# Designing a nanobody against a Bifidobacterium nucleotidyltransferase family protein

The target was a nucleotidyltransferase family protein from *Bifidobacterium*. The site comprised strands near both ends of its chain, with neighbouring helices and loops.

Target sequence: MTIKLDNGKLASIVKQYGVAELYVFGSVARDEALPDSDVDLLYRLKPGATLGMLSRQQLIDDLQHLFGREVSLLSYDSLIRHAQKSRASRMFLEHITPDLIRIV

Starting nanobody (VHH) binder: QVQLQESGGGLVQAGGSLRLSCAASGSSFRIIKMGWYRQAPGKQRELVAAIIGREIILYANSVKGRFTISRDNAANTVYLQMNSLKPEDTAVYYCNVEVRSDTGRVYDYWGQGTQVTVSS

Predicted structure:
């Protein structure tokens, strides 16, 4: 159940991709995860940073190696933008916000 | 409001062991992160180990395999077992606790710090 991370590797990954903030949410954040549960992560990029489709997949792959688990990765900025246009997205953001725990 | 009580620092010879404790007390809060940071003279404060939620543990590379972080959920206490201590571990060690209040806000609390000195 316990996921042990090397903080140096985590710091290197977030620096490489321009990630300013990284949060865990979902079952891991609520202490309800099963051994094979995905780790739900939310990221926010540094001002001016961008993440293309290939780089986003590479980030997911690196995080999966670090966590030793499947990772679901959401962009905070993308979610905020969609929440302004969609009630479903706004309700989702409101649902996960009480669970957010900052890793970086 | 959360109060932190740190203990366990001191002077020890290289190769020795110490155990740090940090007990969090107060009302109407949920602990979401507990950890230990250290600061040596002339250096910036650095993460040593943290427990995020109850399932994610982070270690600095320099302490991996030698230090073990754990928590007692009933006592809201975090521990740092420090084995195979080196002079390079000499620093002031600070307990850090993050909590979520009843309103959902996140608050960050720091202990006063405890000196760990490892002599060669």
């Amino acid at each position: 159940m316990t996921i042990k991370l090397d903080n140096g590797k985590l710091a290197s990954i977030v620096k490489q991709y321009g990630v300013a903030e990284l949060y865990v949410f979902g079952s891991v954040a609520r202490d309800e995860a099963l051994p094979d549960s995905d780790v739900d992560l939310l990221y926010r990029l540094k001002p001016g940073a961008t993440l293309g489709m290939l780089s986003r997949q590479q980030l997911i792959d690196d995080l999966q190696h670090l966590f030793g688990r499947e990772v679901s990765l959401l962009s905070y900025d993308s979610l905020i933008r969609h929440a302004q246009k969609s009630r479903a997205s706004r309700m989702f953001l409101e649902h996960i916000t009480p669970d957010l725990i900052r890793i970086v | 409001q959360v109060q932190l009580q740190e203990s366990g620092g001191g002077l020890v010879q290289a190769g020795g062991s110490l155990r740090l404790s940090c007990a969090a007390s107060g009302s109407s809060f949920r602990i979401i992160k507990m950890g230990w940071y250290r600061q040596a003279p002339g250096k910036q404060r650095e993460l040593v180990a943290a427990i995020i939620g109850r399932e994610i543990i982070l270690y600095a590379n320099s302490v991996k395999g030698r230090f073990t972080i754990s928590r007692d959920n009933a006592a809201n206490t975090v521990y740092l077992q420090m084995n195979s201590l080196k002079p390079e571990d000499t620093a002031v060690y600070y307990c850090n606790v993050e909590v979520r209040s009843d309103t959902g806000r996140v608050y960050d609390y720091w202990g006063q710090g405890t000196q760990v000195t490892v002599s060669s």

All structures and binding outcomes here were computed predictions, not measurements. Each variant was compared with the parent sequence, the best design up to that point. Substitutions always refer to the binder, and numbering is sequential along each chain rather than by an antibody scheme.

## 1. Leu58→Asp

The substitution Leu58→Asp was predicted to perform far worse than the parent sequence and was discarded. Leu58, in the binder's CDR2, had packed against target Leu5. The variant could not be placed reliably, so its contacts were unknown, but burying a carboxylate against a hydrophobic side chain would plausibly be costly.

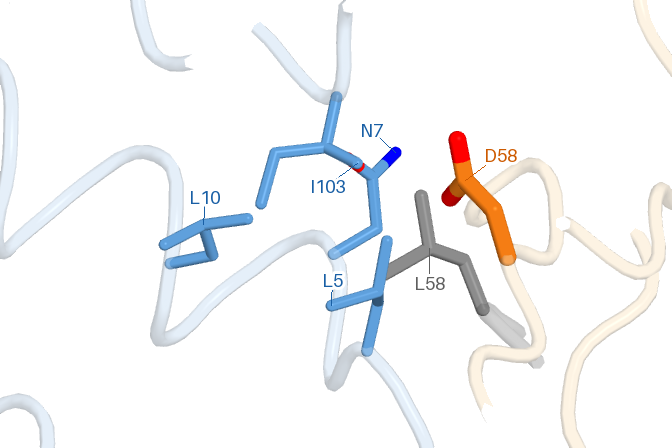
Leu58→Asp, with the old side chain in gray, the new one in orange, and target Leu5, Asn7, Leu10 and Ile103 in blue. Throughout, dashed lines are the polar contacts of just the one model drawn; the text counts only contacts that most of the models share.

## 2. Glu55→Leu and Arg100→Glu

The complex bearing Glu55→Leu and Arg100→Glu was predicted to be much looser, and the parent was retained. Binder Glu55, in CDR2, had shared a backbone hydrogen bond with target Ile3 while lying near the like-charged target Asp31. Binder Arg100, in CDR3, had hydrogen-bonded to the backbone of target Pro98 and Leu100. A glutamate side chain cannot donate such bonds, but without a dependable structure or separate tests, neither substitution could be blamed alone.

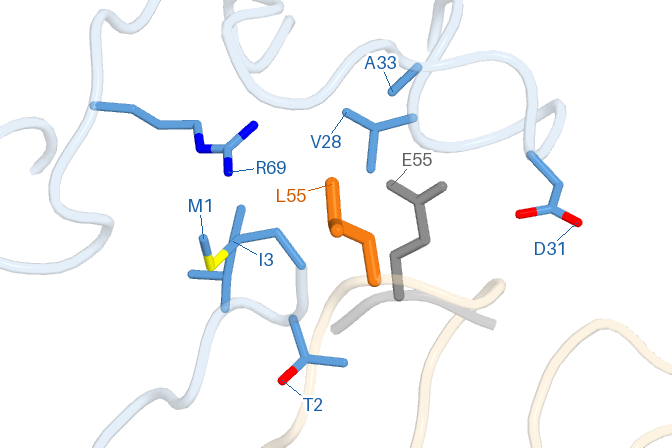
Glu55→Leu, with target residues including Ile3, Val28 and Asp31.

## 3. Arg30→Lys

Here Arg30→Lys kept predicted binding about steady and was not adopted. The CDR1 arginine had hydrogen-bonded to the backbone of target Pro98, whereas lysine found no lasting partner. Binder Ile56 also lost its packing against target Ile3. Apparently neither contact was essential in this parent.

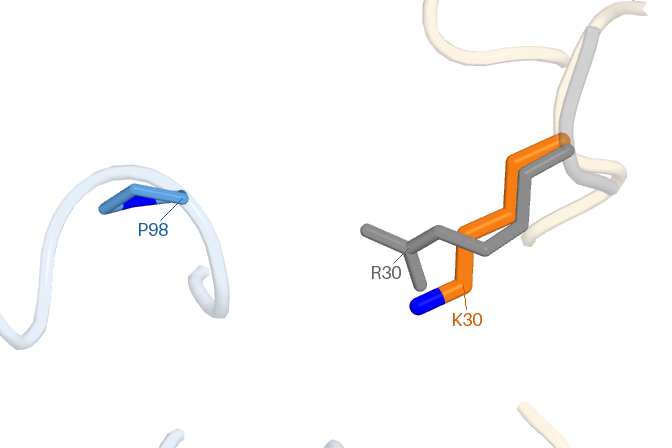
Arg30→Lys, with target Pro98.

## 4. Arg54→Glu and Ile57→Val

Once Arg54→Glu and Ile57→Val were introduced into CDR2, the modelled interaction weakened, so neither was kept. Binder Arg54 had formed a salt bridge with target Asp31. Glutamate preserved the backbone hydrogen bond there but brought negative charges together. The smaller valine retained the backbone bonds to target Ile3 and Leu5, yet no longer reached target Lys4. Repulsion, lost packing or both could have caused the decline.

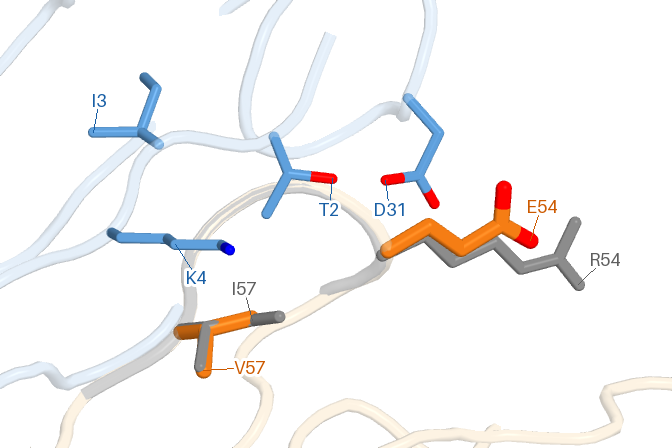
Arg54→Glu and Ile57→Val, with target Thr2, Ile3, Lys4 and Asp31.

## 5. Gly53→Lys and Leu58→Phe

The model indicated that Gly53→Lys with Leu58→Phe greatly weakened the interface, and the parent stood. Binder Gly53, in CDR2, had only grazed target Asp31 and Ile101, while binder Leu58 had rested on target Leu5. Both replacements added bulk and may have crowded the site, although no credible arrangement emerged to confirm this.

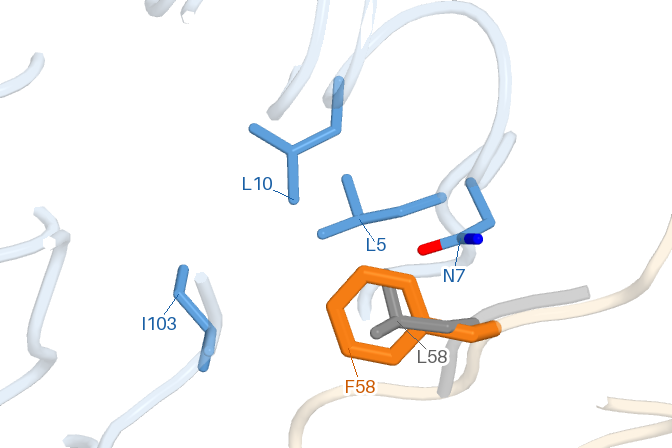
Leu58→Phe, with target Leu5, Asn7, Leu10 and Ile103.

## 6. Ile56→Leu

With Ile56→Leu, the predicted complex remained about as stable as before, and the parent was kept. The CDR2 isoleucine had packed against target Ile3, Leu5, Val24 and Val28. Leucine exchanged the valine contacts for target Phe67, and binder Asn61 gained contact with target Asp6. This hydrophobic patch seemed to accept either isomer.

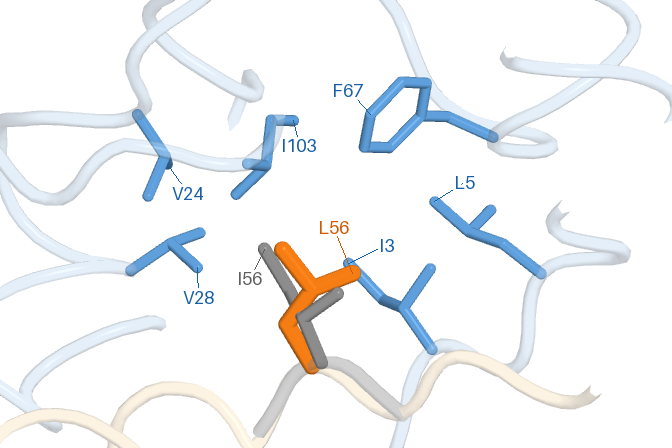
Ile56→Leu, with target Ile3, Leu5, Val24, Val28, Phe67 and Ile103.

## 7. Gly53→Ala and Asp102→Pro

The set Gly53→Ala and Asp102→Pro outperformed the parent in the prediction and became the new parent sequence. Alanine extended glycine's faint contacts to target Val28 and Ala29, while CDR3 position 102 made no persistent contact before or after.

Elsewhere, binder Arg30 gained a hydrogen bond to the backbone of target Ala29 and a salt bridge with target Asp31. Binder Glu55 no longer lay close to that aspartate, although binder Ile56 lost contact with target Ile3. The benefit may therefore have come indirectly, through better charge pairing, and could not be assigned to either substitution.

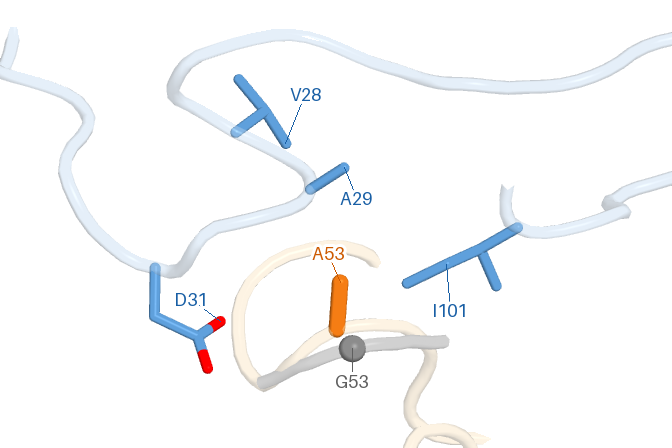
Gly53→Ala, with target Val28, Ala29, Asp31 and Ile101.

## 8. Arg30→Thr and Ala53→Ile

The complex carrying Arg30→Thr and Ala53→Ile was expected to be far looser, and the variant was dropped. Threonine lost arginine's bonds to target Ala29 and Asp31. Isoleucine packed against target Val28, Ala29 and Ile101, which alanine had merely brushed. Binder Glu55 gained contact with target Val28 but again approached target Asp31. The added packing apparently failed to offset poorer electrostatics, or was itself too crowded.

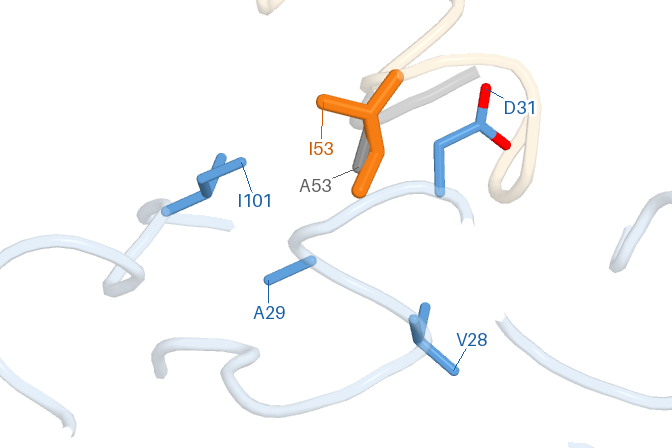
Ala53→Ile, with target Val28, Ala29, Asp31 and Ile101.

## 9. Leu58→Ile

Here Leu58→Ile left computed binding essentially unchanged, so leucine stayed. Isoleucine kept the contact with target Leu5 and added target Asn7. Binder Ile56 regained target Ile3, while binder Ile57 lost target Lys4. An aliphatic side chain of equal size seemed to redistribute packing without improving it.

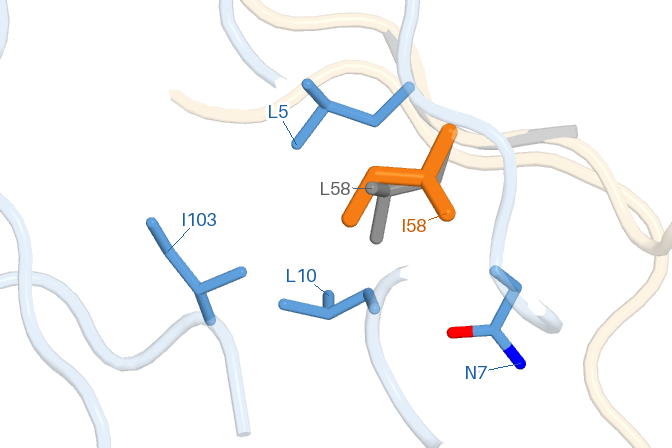
Leu58→Ile, with target Leu5, Asn7, Leu10 and Ile103.

## 10. Ile56→Ser and Leu58→Arg

Once Ile56→Ser and Leu58→Arg were introduced, the predicted interaction weakened sharply, and both were discarded. Together the original residues had covered target Leu5, Val24 and Val28. The variant had no trustworthy binding geometry, but a small hydroxyl-bearing side chain and a long charged one were probably poor partners for this nonpolar surface.

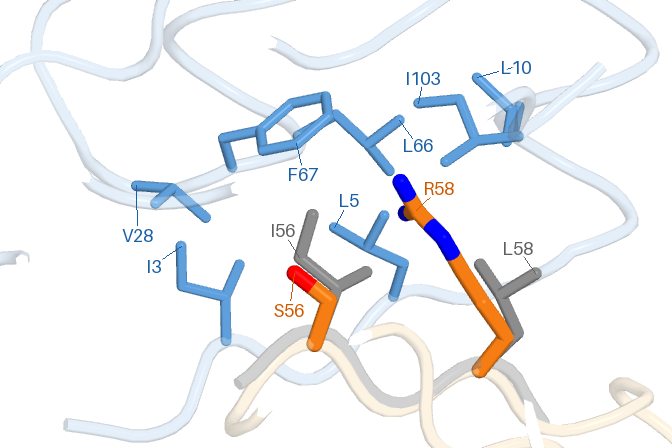
Ile56→Ser and Leu58→Arg superimposed on the earlier design's pose, with target residues including Ile3, Leu5, Leu10 and Val28.

## 11. Tyr59→Ser

According to the model, Tyr59→Ser strengthened the interface, and it was carried forward. This CDR2 position bonded to target Leu5 and Asn7 backbone to backbone, so removing the ring left those bonds intact. Binder Ile56 gained packing against target Ile3, binder Leu58 reached target Asn7, and binder Lys64 was no longer near target Lys9. The smaller residue may have let its neighbours settle more favorably.

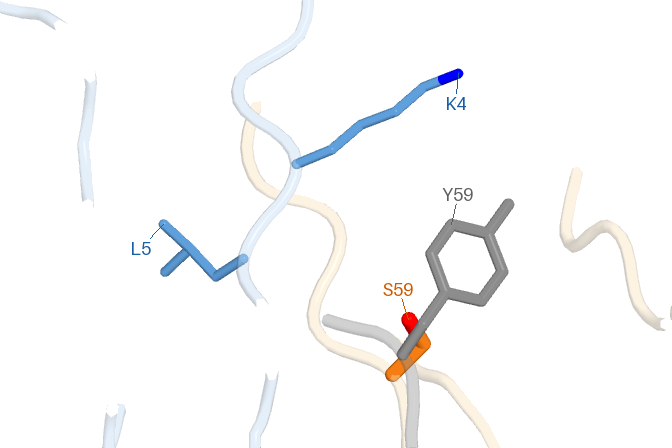
Tyr59→Ser, with target Lys4 and Leu5.

## 12. Arg54→Thr and Glu55→Ala

Owing to Arg54→Thr and Glu55→Ala, the modelled complex strengthened, and both entered the parent sequence. Threonine gave up the salt bridge with target Asp31 but hydrogen-bonded to it through both backbone and side chain. Alanine kept the backbone bond to target Ile3. A short hydrogen-bond donor and the removal of a negative charge may each have suited this acidic spot, but their effects were not separated.

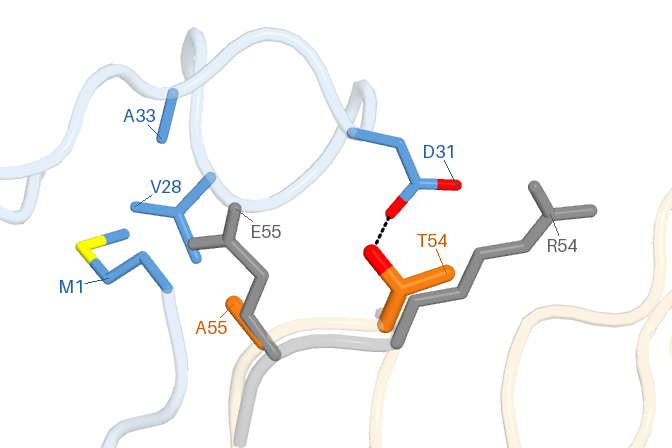
Arg54→Thr and Glu55→Ala, with target Met1, Val28, Asp31 and Ala33.

## 13. Leu58→Phe and Ser59→Gln

The set Leu58→Phe and Ser59→Gln fell far below the parent in predicted binding and was rejected. Binder Leu58 had by now packed against target Leu5, Asn7 and Leu10; phenylalanine traded target Asn7 for Ile103. Glutamine retained serine's backbone bonds. These modest changes did not explain so large a loss, although the aromatic ring may have fitted poorly.

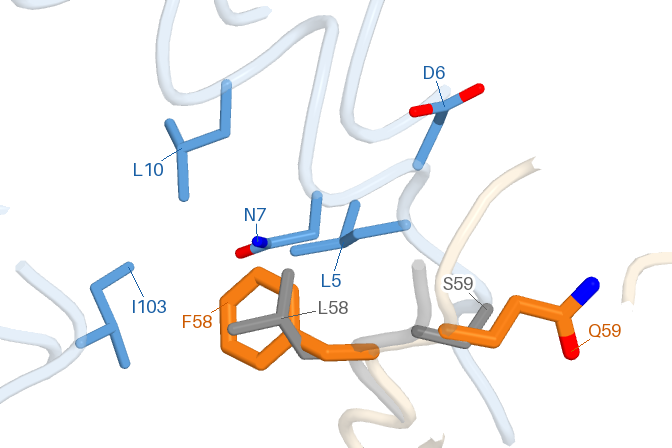
Leu58→Phe and Ser59→Gln, with target Leu5, Asp6, Asn7, Leu10 and Ile103.

## 14. Arg30→Gly and Ser59→Thr

The complex bearing Arg30→Gly and Ser59→Thr was predicted to be looser, leaving the parent in place. Glycine removed the hydrogen bond to target Ala29 and the salt bridge with target Asp31. Threonine preserved the backbone pairing, but binder Leu58 lost target Asn7 and Leu10. The missing arginine was a plausible cause, though not an isolated one.

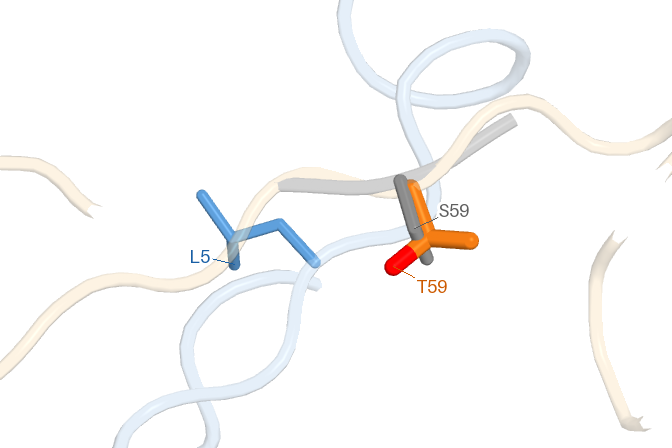
Ser59→Thr, with target Leu5.

## 15. Ser59→Val

Here Ser59→Val held predicted binding roughly level, and serine was retained. The backbone bonds to target Leu5 and Asn7 persisted, while binder Leu58 again lost target Asn7 and Leu10. Binder Lys64 gained a salt bridge with target Asp6 but also approached the like-charged target Lys9. These effects may have cancelled. Because valine resembles threonine in shape, the result hinted that losing arginine had mattered more in the preceding variant.

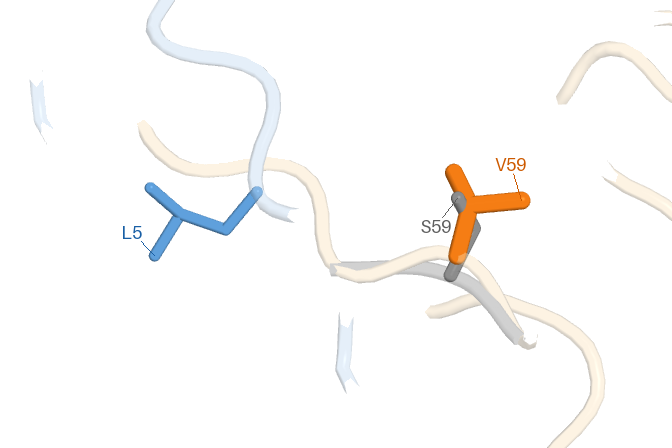
Ser59→Val, with target Leu5.

## 16. Ile57→Asp

Once Ile57→Asp was introduced, the computed interaction weakened, and isoleucine stayed. Aspartate kept the contacts with target Thr2 and Lys4 and the backbone bonds to target Ile3 and Leu5, and even added a salt bridge with that lysine. The contacts alone therefore did not explain the loss. Aspartate is costly to desolvate and favors strand geometry less than isoleucine does, which may have outweighed the new charge pair.

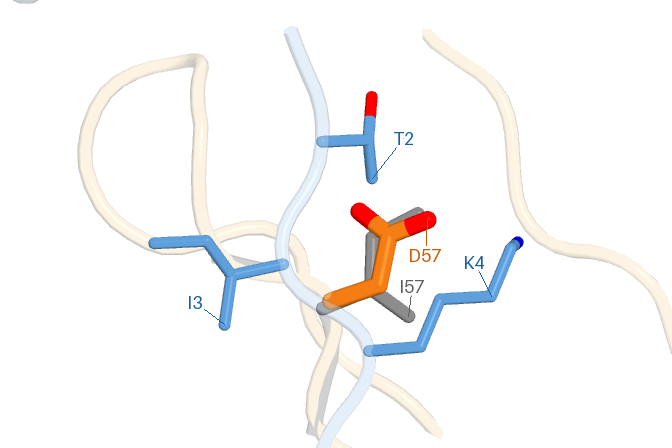
Ile57→Asp, with target Thr2, Ile3 and Lys4.

## The final design and the target's preferences

The best design was variant 12, which carried Gly53→Ala, Arg54→Thr, Glu55→Ala, Tyr59→Ser and Asp102→Pro. It was predicted to bind far better than the starting nanobody, and its interface was modelled with confidence.

Final sequence: QVQLQESGGGLVQAGGSLRLSCAASGSSFRIIKMGWYRQAPGKQRELVAAIIATAIILSANSVKGRFTISRDNAANTVYLQMNSLKPEDTAVYYCNVEVRSPTGRVYDYWGQGTQVTVSS

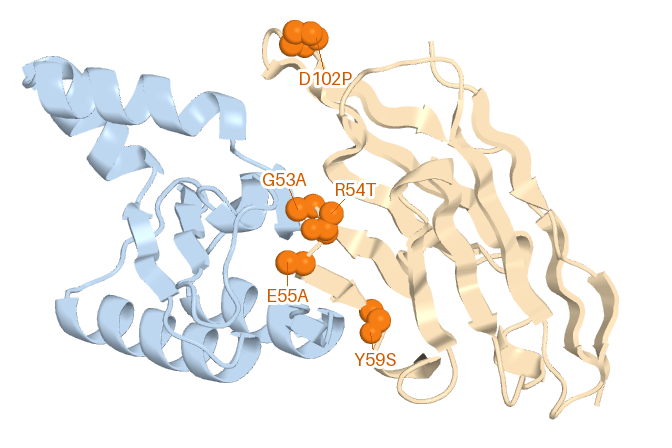
The whole final complex, with the target in pale blue, the binder in pale orange and the side chains that differ from the start as orange spheres.

CDR2 carried most of the modelled interface, with binder positions 55, 57 and 59 pairing their backbones with target Ile3, Leu5 and Asn7. Between them, the predictions favored leucine or isoleucine at binder positions 56 and 58, against the hydrophobic surface around target Leu5. They also favored isoleucine at binder position 57, and serine or valine over tyrosine at 59.

Around target Asp31, the favored binder combination was Arg30 for a salt bridge, Thr54 for hydrogen bonds, and small, neutral alanines at 53 and 55, although these preferences rested on paired substitutions. Binder Ile32 and Ile52, never varied, packed against target Ile101, while binder Arg100 bonded to the backbone of target Pro98 and Leu100.

The predictions argued directly against aspartate at binder positions 57 and 58. Less certainly, because other substitutions came with them, they disfavored bulk at 53, glutamate at 54 or 100, serine at 56, phenylalanine or arginine at 58, and removing Arg30 once it had paired with target Asp31.